Nanobody edits against acylphosphatase

The target is acylphosphatase: MEKAWAHLFIKGRVQGVFFRAFTRNVAVKLGLNGWVKNLYDGSVEAVFEGDKELIGQAIEHCRMGPPGAYVDDIEVTWEGYSGRERGFEVRY

The starting nanobody, numbered sequentially along its chain: QVQLVESGGGSVQAGGSLRLSCAASGSTSGIRIMGWYRQAPGKQRELVAAITRSGFAQYADFVKGRFTISRDNAKNTVYLQMNSLKPEDTAVYYCKAVALPSGNPYKFTDYWGQGTQVTVSS

The two are predicted to dock like this:
């Protein structure tokens, strides 16, 4: 089992469509730590930390997005696991 | 390259059923998400249903249990069973595949089918 940390920038029609709540629910279901927040440019930023395979699944869910969203693109950067994330929070 | 071929569209009376298929060919090993979108004249393209390689499915609210998405990973084929069809379901239905990217950082690659017409008459 390989653990990792992944940083996402999610672009598209992704604010005002319950994206952050959707992302938290995915992370909780998969047992991932991290956070999600809206950015001023209209994008969503997220971090996942935990099992690398499960992070991959979380990224797939974000690429689908909730039904009201339209995800144009996700830029993903992987880093090594450090254990710095505690739980999964929605940041404002 | 990934090519997507839809089939199963056509005309049906309200209350009827249709089953759409979308077969992927080419460089299919990286496909992680397959799904269906639809577009009616004068409207924006909208999600109908999508499914991950592991079988997790998501549906638009307007589906309301009437449609079922399924996937055969060995055949790289996604299906949409559409039941209890209504005139407002009339649209071109497009297959979409989303391939797992490589690199760091990376971005996903999207592939679209040509679309298949579904017409539901009252």
């Amino acid at each position: 089992m390989e653990k990792a940390w992944a940083h996402l920038f999610i672009k598209g029609r992704v604010q005002g469509v319950f994206f952050r709540a959707f992302t938290r629910n995915v992370a909780v279901k998969l047992g991932l730590n991290g956070w999600v927040k809206n950015l001023y440019d209209g994008s969503v930023e997220a971090v996942f930390e935990g099992d690398k395979e499960l992070i991959g699944q979380a990224i797939e869910h974000c690429r689908m997005g909730p039904p009201g969203a339209y995800v144009d693109d996700i830029e993903v950067t992987w880093e090594g696991y450090s254990g710095r994330e505690r739980g999964f929070e929605v940041r404002y | 390259q990934v090519q997507l071929v839809e089939s199963g569209g056509g005309s049906v009376q309200a209350g009827g059923s249709l089953r759409l298929s979308c077969a992927a060919s080419g460089s299919t090993s990286g496909i992680r998400i397959m799904g269906w979108y639809r577009q009616a004249p004068g409207k924006q393209r909208e999600l109908v249903a999508a499914i991950t390689r592991s079988g997790f499915a998501q549906y638009a609210d307007f589906v309301k249990g009437r449609f079922t998405i399924s996937r055969d990973n060995a055949k790289n084929t996604v299906y949409l069973q559409m039941n209890s069809l209504k005139p407002e379901d009339t649209a071109v239905y497009y297959c979409k595949a989303v391939a797992l990217p490589s690199g760091n950082p990376y971005k996903f690659t999207d592939y679209w089918g040509q679309g298949t017409q579904v017409t539901v008459s009252s």

All structures here are computed, as is every verdict on whether an edit strengthens, weakens or maintains binding; nothing is measured.

Round 1 makes S102A and Y106F in CDR3, and predicted affinity is higher than for the starting design. Binder position 102 has no lasting contact as either serine or alanine. Tyr106 lies against the target's Val76 and Trp78, hydrogen-bonding to Trp78 and pairing backbones with Val76. Phenylalanine gives up only the Trp78 bond, while the binder's Thr52 gains contact with target Glu60. A plain ring may suit this hydrophobic patch, though the two edits cannot be separated. Both are kept, and this design becomes the current lead.

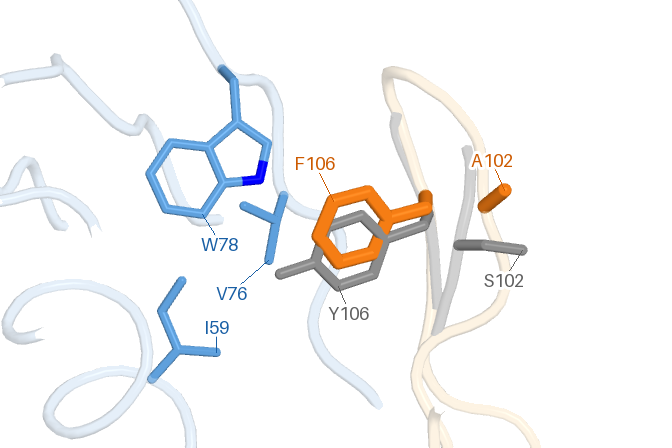
Y106F and S102A with target Ile59, Val76 and Trp78, showing old side chains in gray, new ones in orange and target residues in blue. Dashes in these pictures mark polar contacts in a single prediction; a bond that most other predictions lack is treated as absent in the text.

Round 2 tries R53L and S54E in CDR2. Predicted affinity is lower than the current lead's. The binder's Arg53 and Ser54 both graze target Glu60. Leucine loses that touch, and glutamate puts a negative charge beside an acidic side chain, which probably repels it. New contacts form elsewhere, but the binder's Asn104 lets go of target Trp78. Neither edit is kept.

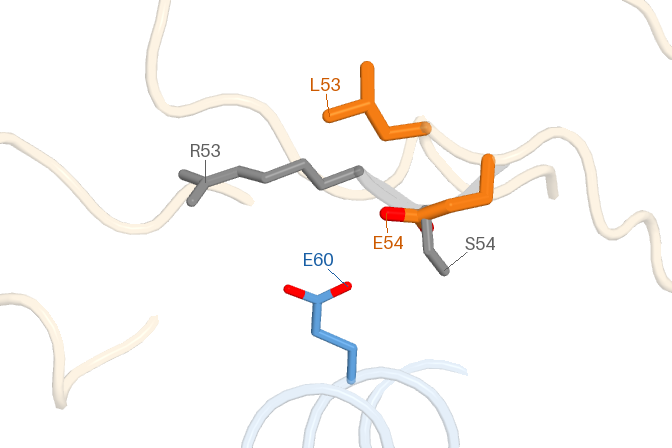
S54E and R53L near target Glu60.

Round 3 pairs N104K with F108M in CDR3, giving higher predicted affinity. Lys104 does what asparagine did, resting on target Trp78 and hydrogen-bonding to its backbone. Met108 keeps phenylalanine's contacts with target Ile59, Arg63 and Ile74 and adds a backbone hydrogen bond with Ile74, so a flexible side chain may let the loop settle closer to that strand. The binder's Arg32 also gains a salt bridge to target Glu53, and its Leu100 reaches Val76, although its Pro105 comes away from the target. Both edits join the current lead.

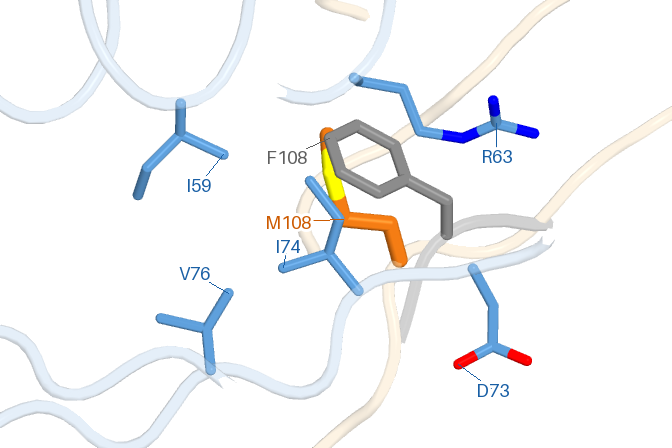
F108M among target Ile59, Arg63, Asp73, Ile74 and Val76.

With R32S in CDR1 and M108F in CDR3, round 4 has much lower predicted affinity. The binder's Arg32 bridges to target Glu53 and Glu60, whereas serine merely touches Glu60. Phe108 loses the backbone bond with target Ile74, and the binder's Lys104 loses its bond to Trp78. In this pose, giving up salt bridges and loop hydrogen bonds together is a plausible cost. The current lead stays.

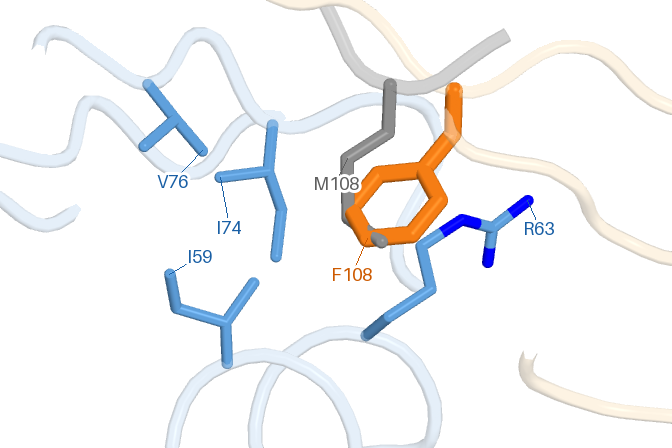
M108F with target Ile59, Arg63, Ile74 and Val76.

Round 5 combines R32Q with F56N in CDR2, and predicted affinity is far lower. The variant cannot be placed reliably on the target, so only the old contacts offer clues. Glutamine lacks the charge that binder Arg32 offers target Glu53 and Glu60, and asparagine lacks the ring that binder Phe56 lays against target His61 and Met64. Either loss could matter, and both edits are dropped.

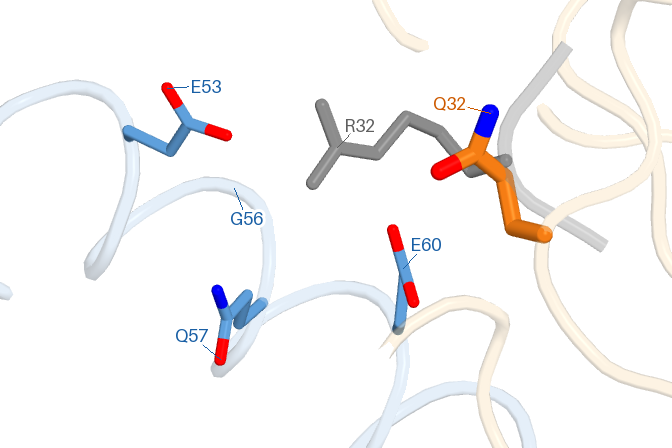
R32Q near target Glu53, Gly56, Gln57 and Glu60.

S54V and K104R follow in round 6. Again predicted affinity is much lower, and the modelled arrangement is uncertain. Binder Ser54 has little to lose at target Glu60, and arginine preserves the charge of binder Lys104 beside target Trp78, so the old contacts do not explain so large a drop. The current lead is unchanged.

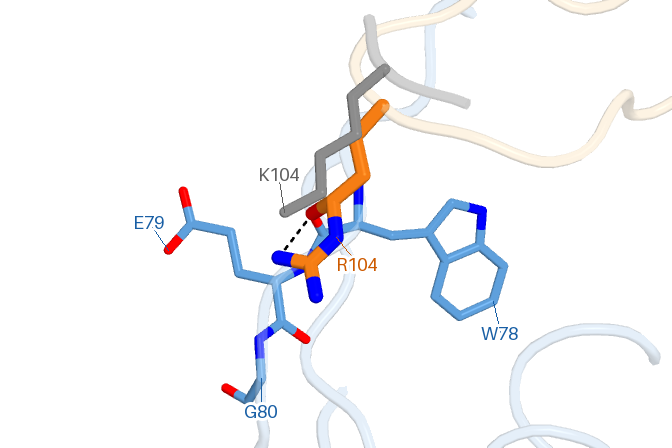
K104R near target Trp78, Glu79 and Gly80.

Round 7 tests R53V and S54T, for which predicted affinity is lower. Binder Val53 only brushes target Glu60, as arginine did, and Thr54 picks up contact with target Gln57. Farther off, the binder's Lys107 sits less snugly against target Asp73. Removing a positive charge near an acidic surface may contribute, but the contacts give no clear cause. Both edits are discarded.

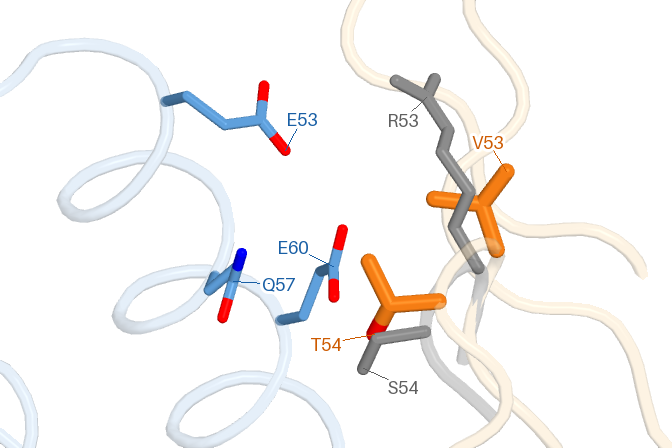
S54T and R53V with target Glu53, Gln57 and Glu60.

Round 8 brings S54Y in CDR2 and P101I in CDR3, and predicted affinity is higher. Tyr54 leans on target Gln57, while binder position 101 makes no persistent contact before or after. The whole pose shifts. The binder's Arg53 now forms a salt bridge with target Glu60, its Ala50 meets Met64, and its framework Leu47 meets Pro67. Meanwhile binder Arg32 leaves target Glu53 and Gly56. The large ring may favor this new seating, but removing a proline could also reshape CDR3. The current lead takes both edits.

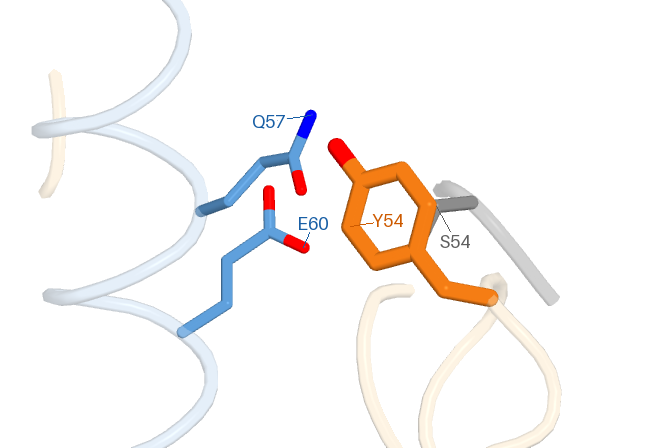
S54Y beside target Gln57 and Glu60.

In round 9, R53K and D110Y leave predicted affinity far lower. Binder Lys53 fails to keep arginine's salt bridge with target Glu60. In CDR3, Asp110 has a salt bridge with target Arg63 and a hydrogen bond to Tyr70; tyrosine instead lies against Tyr70 and bonds to the backbone of Val71. The binder's Val98 also leaves Arg63, and its Arg32 ends up near that like charge. The new contacts apparently cannot replace the lost charge pairing, and neither edit is kept.

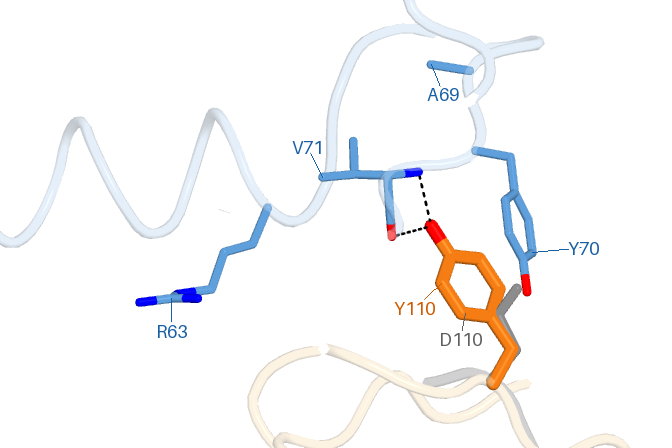
D110Y with target Arg63, Ala69, Tyr70 and Val71, the old binder overlaid on the new pose.

Round 10 makes R32K and Y54G. Predicted affinity is much lower. Binder Lys32 reproduces arginine's salt bridge with target Glu60, but Gly54 has no side chain to reach Gln57, and the neighboring binder Arg53 loses its own bridge to Glu60. The contacts point more toward the missing ring, though no variant isolates it. The current lead holds.

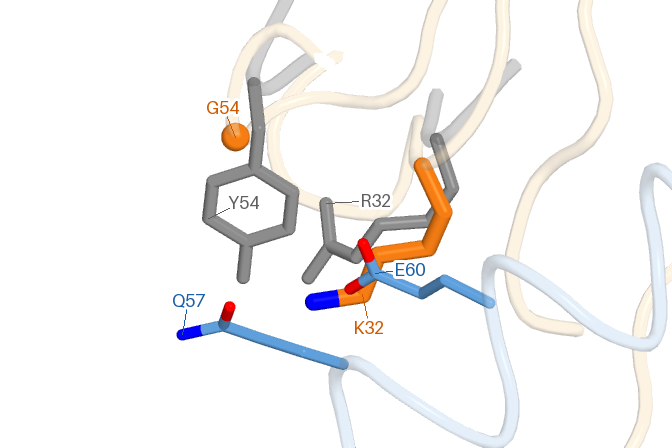
R32K and Y54G with target Gln57 and Glu60.

For round 11 the edits are F56K and K107L, and predicted affinity is far lower, with no trustworthy model of the complex. A charged chain replaces the binder ring that covers target His61 and Met64, and leucine cannot make binder Lys107's salt bridge with target Asp73. Both changes seem poorly matched to those surfaces, and both are set aside.

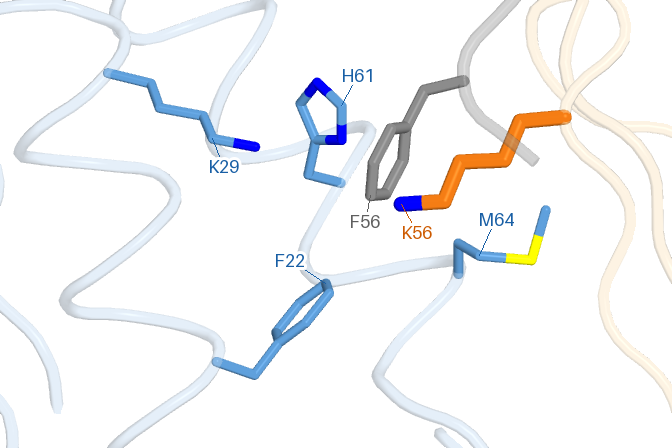
F56K near target Phe22, Lys29, His61 and Met64.

Round 12 tries Y59F in CDR2 and V98L in CDR3, with much lower predicted affinity. Binder position 59 skims target Pro67 with either ring, and Leu98 contacts target Arg63 as valine did. The binder's Met108 loses touch with target Glu60, while its Gln58 gains contacts at Gly65 and Pro66. Leucine might crowd the space around Arg63, but these modest changes do not account for the size of the loss. Neither edit carries forward.

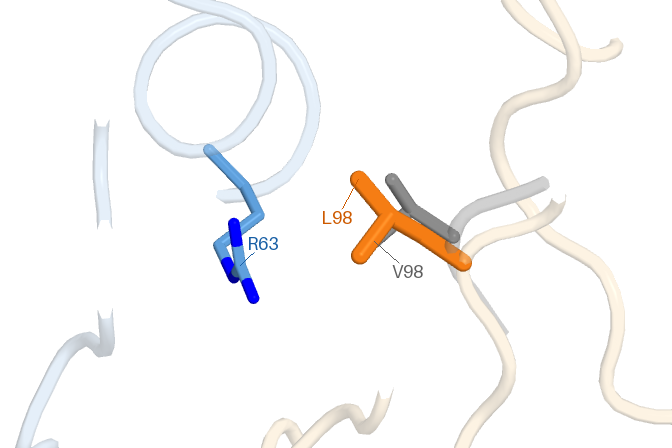
V98L against target Arg63.

Round 13 applies R32S and M108F to the current lead, and predicted affinity is higher. Binder Ser32 swaps arginine's salt bridge with target Glu60 for a hydrogen bond. Phe108 lies against target Glu60 and Arg63, as methionine did, without its backbone bond to Arg63. The binder's Tyr54 now touches and hydrogen-bonds to Glu60, and its Thr52 bonds to His61, though its Asp110 loses the bond to Tyr70.

These same edits lowered predicted affinity sharply in round 4. Since then the pose has shifted: binder Arg32 has already left target Glu53, binder Met108 has left Ile74, and binder Arg53 supplies a charge partner for Glu60. There is probably less to lose, and the small serine may make room for CDR2. Both edits enter the current lead.

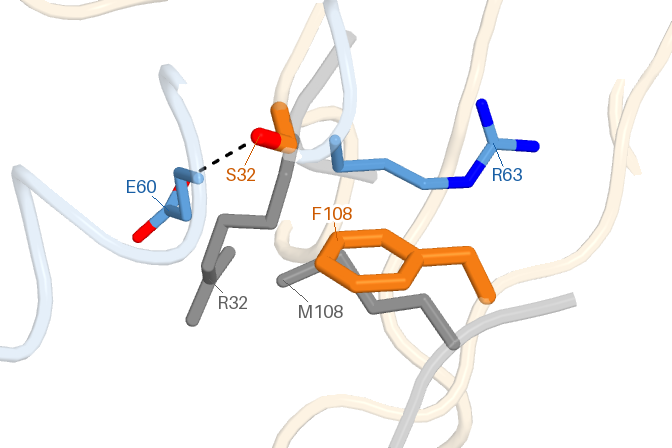
M108F and R32S with target Glu60 and Arg63.

Round 14, R53E with F108Y, has far lower predicted affinity and yields no dependable pose. Glutamate reverses the charge of binder Arg53, the salt-bridge partner of target Glu60, so repulsion is a likely factor. Tyrosine adds a hydroxyl where binder Phe108 fits against Glu60 and Arg63, with unknown effect. Both edits are rejected.

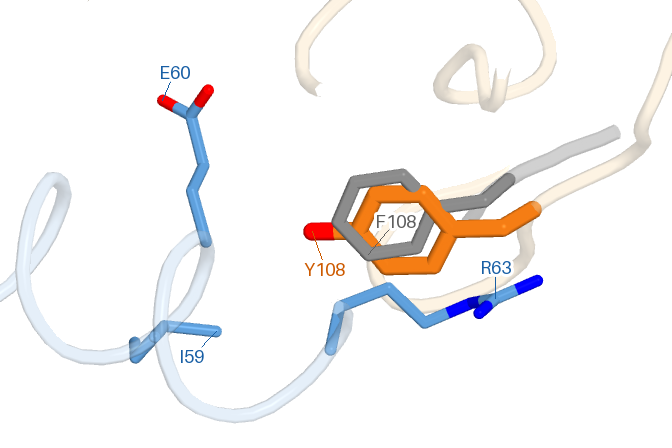
F108Y near target Ile59, Glu60 and Arg63, the variant overlaid on the earlier design's pose.

I33S in CDR1 and R53K make up round 15, and predicted affinity is lower. Here binder Lys53 does keep the salt bridge with target Glu60. Binder Ile33 nestles against target Arg63 and Met64, whereas serine only just reaches Met64. Lost hydrophobic contact is the more visible explanation, although lysine may share the cost. The current lead remains.

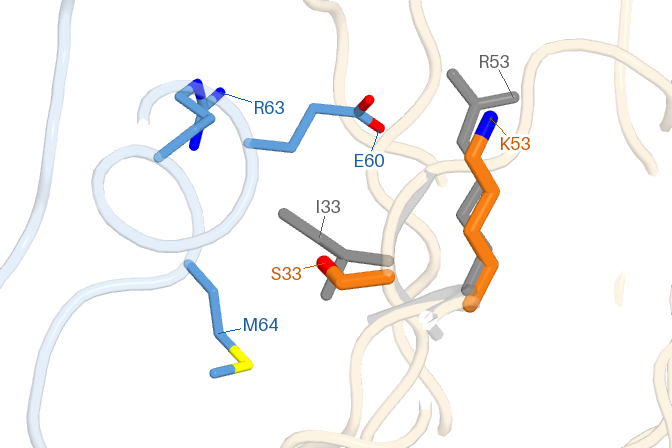
I33S and R53K with target Glu60, Arg63 and Met64.

Round 16 introduces S32T and Y59W. Predicted affinity is lower. Binder Thr32 touches target Glu60 but lacks serine's hydrogen bond, perhaps because the extra methyl group turns the hydroxyl away. Binder Trp59, despite its size, has no more than tyrosine's glancing contact with target Pro67. Neither edit is retained.

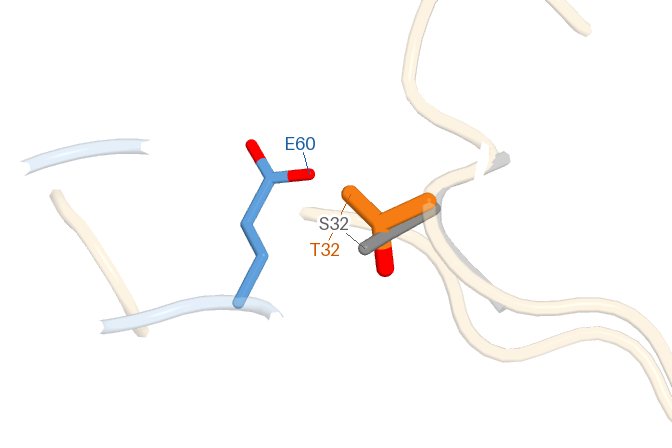
S32T beside target Glu60.

Round 17 makes I51V and Y54F in CDR2, and predicted affinity is about the same. Binder position 51 stays at the fringe of target Met64. Phe54 keeps tyrosine's contacts with target Gln57, Glu60 and His61 but loses the hydrogen bond to Glu60, which suggests that the ring matters more than its hydroxyl. The current lead is not replaced.

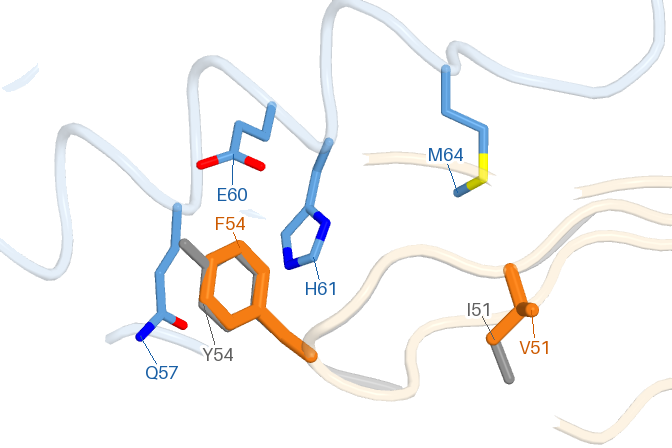
Y54F and I51V with target Gln57, Glu60, His61 and Met64.

The best design overall is the one from round 13, with a confidently modelled interface and far higher predicted affinity than the start. It carries R32S, S54Y, P101I, S102A, N104K and Y106F, with position 108 back at phenylalanine.

Its sequence is: QVQLVESGGGSVQAGGSLRLSCAASGSTSGISIMGWYRQAPGKQRELVAAITRYGFAQYADFVKGRFTISRDNAKNTVYLQMNSLKPEDTAVYYCKAVALIAGKPFKFTDYWGQGTQVTVSS

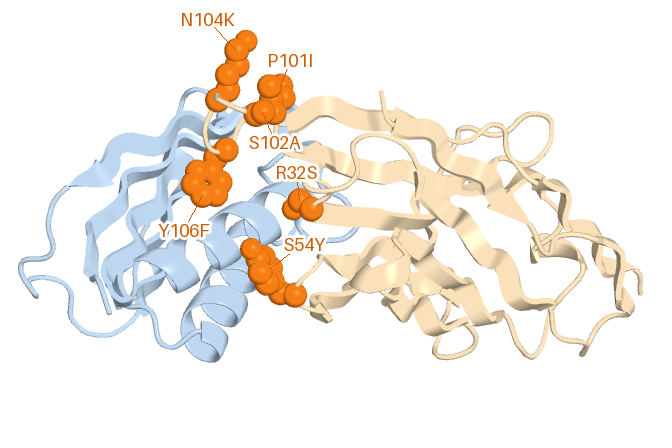
The whole final complex, with the target in pale blue, the binder in pale orange and side chains that differ from the start as orange spheres.

The predictions favor a binder that covers the target helix from Gly56 to Met64 and matches its charges. Around target Glu60, they favor arginine at binder position 53, an aromatic ring at 54 and, in the final pose, a small hydrogen-bonding serine at 32. Target Arg63 pairs with binder Asp110 and is flanked by the binder's hydrophobic Ile33, Val98 and Phe108. Target His61 and Met64 meet binder Thr52, with the ring of binder Phe56 against His61 and Val26. On the neighboring strand, target Asp73 takes a positive partner in binder Lys107, while binder Phe106 fits against target Gly56, Ile59 and Trp78.

The predictions disfavor acidic residues at binder positions 53 and 54, loss of the ring at 54 or 56, a small polar residue at 33, and removal of the charge at 107 or 110. Even conservative swaps such as V98L and K104R appear in variants with much lower predicted affinity. Because every edit comes paired with another, these preferences are inferences, and those at binder positions 32 and 108 appear to depend on the pose.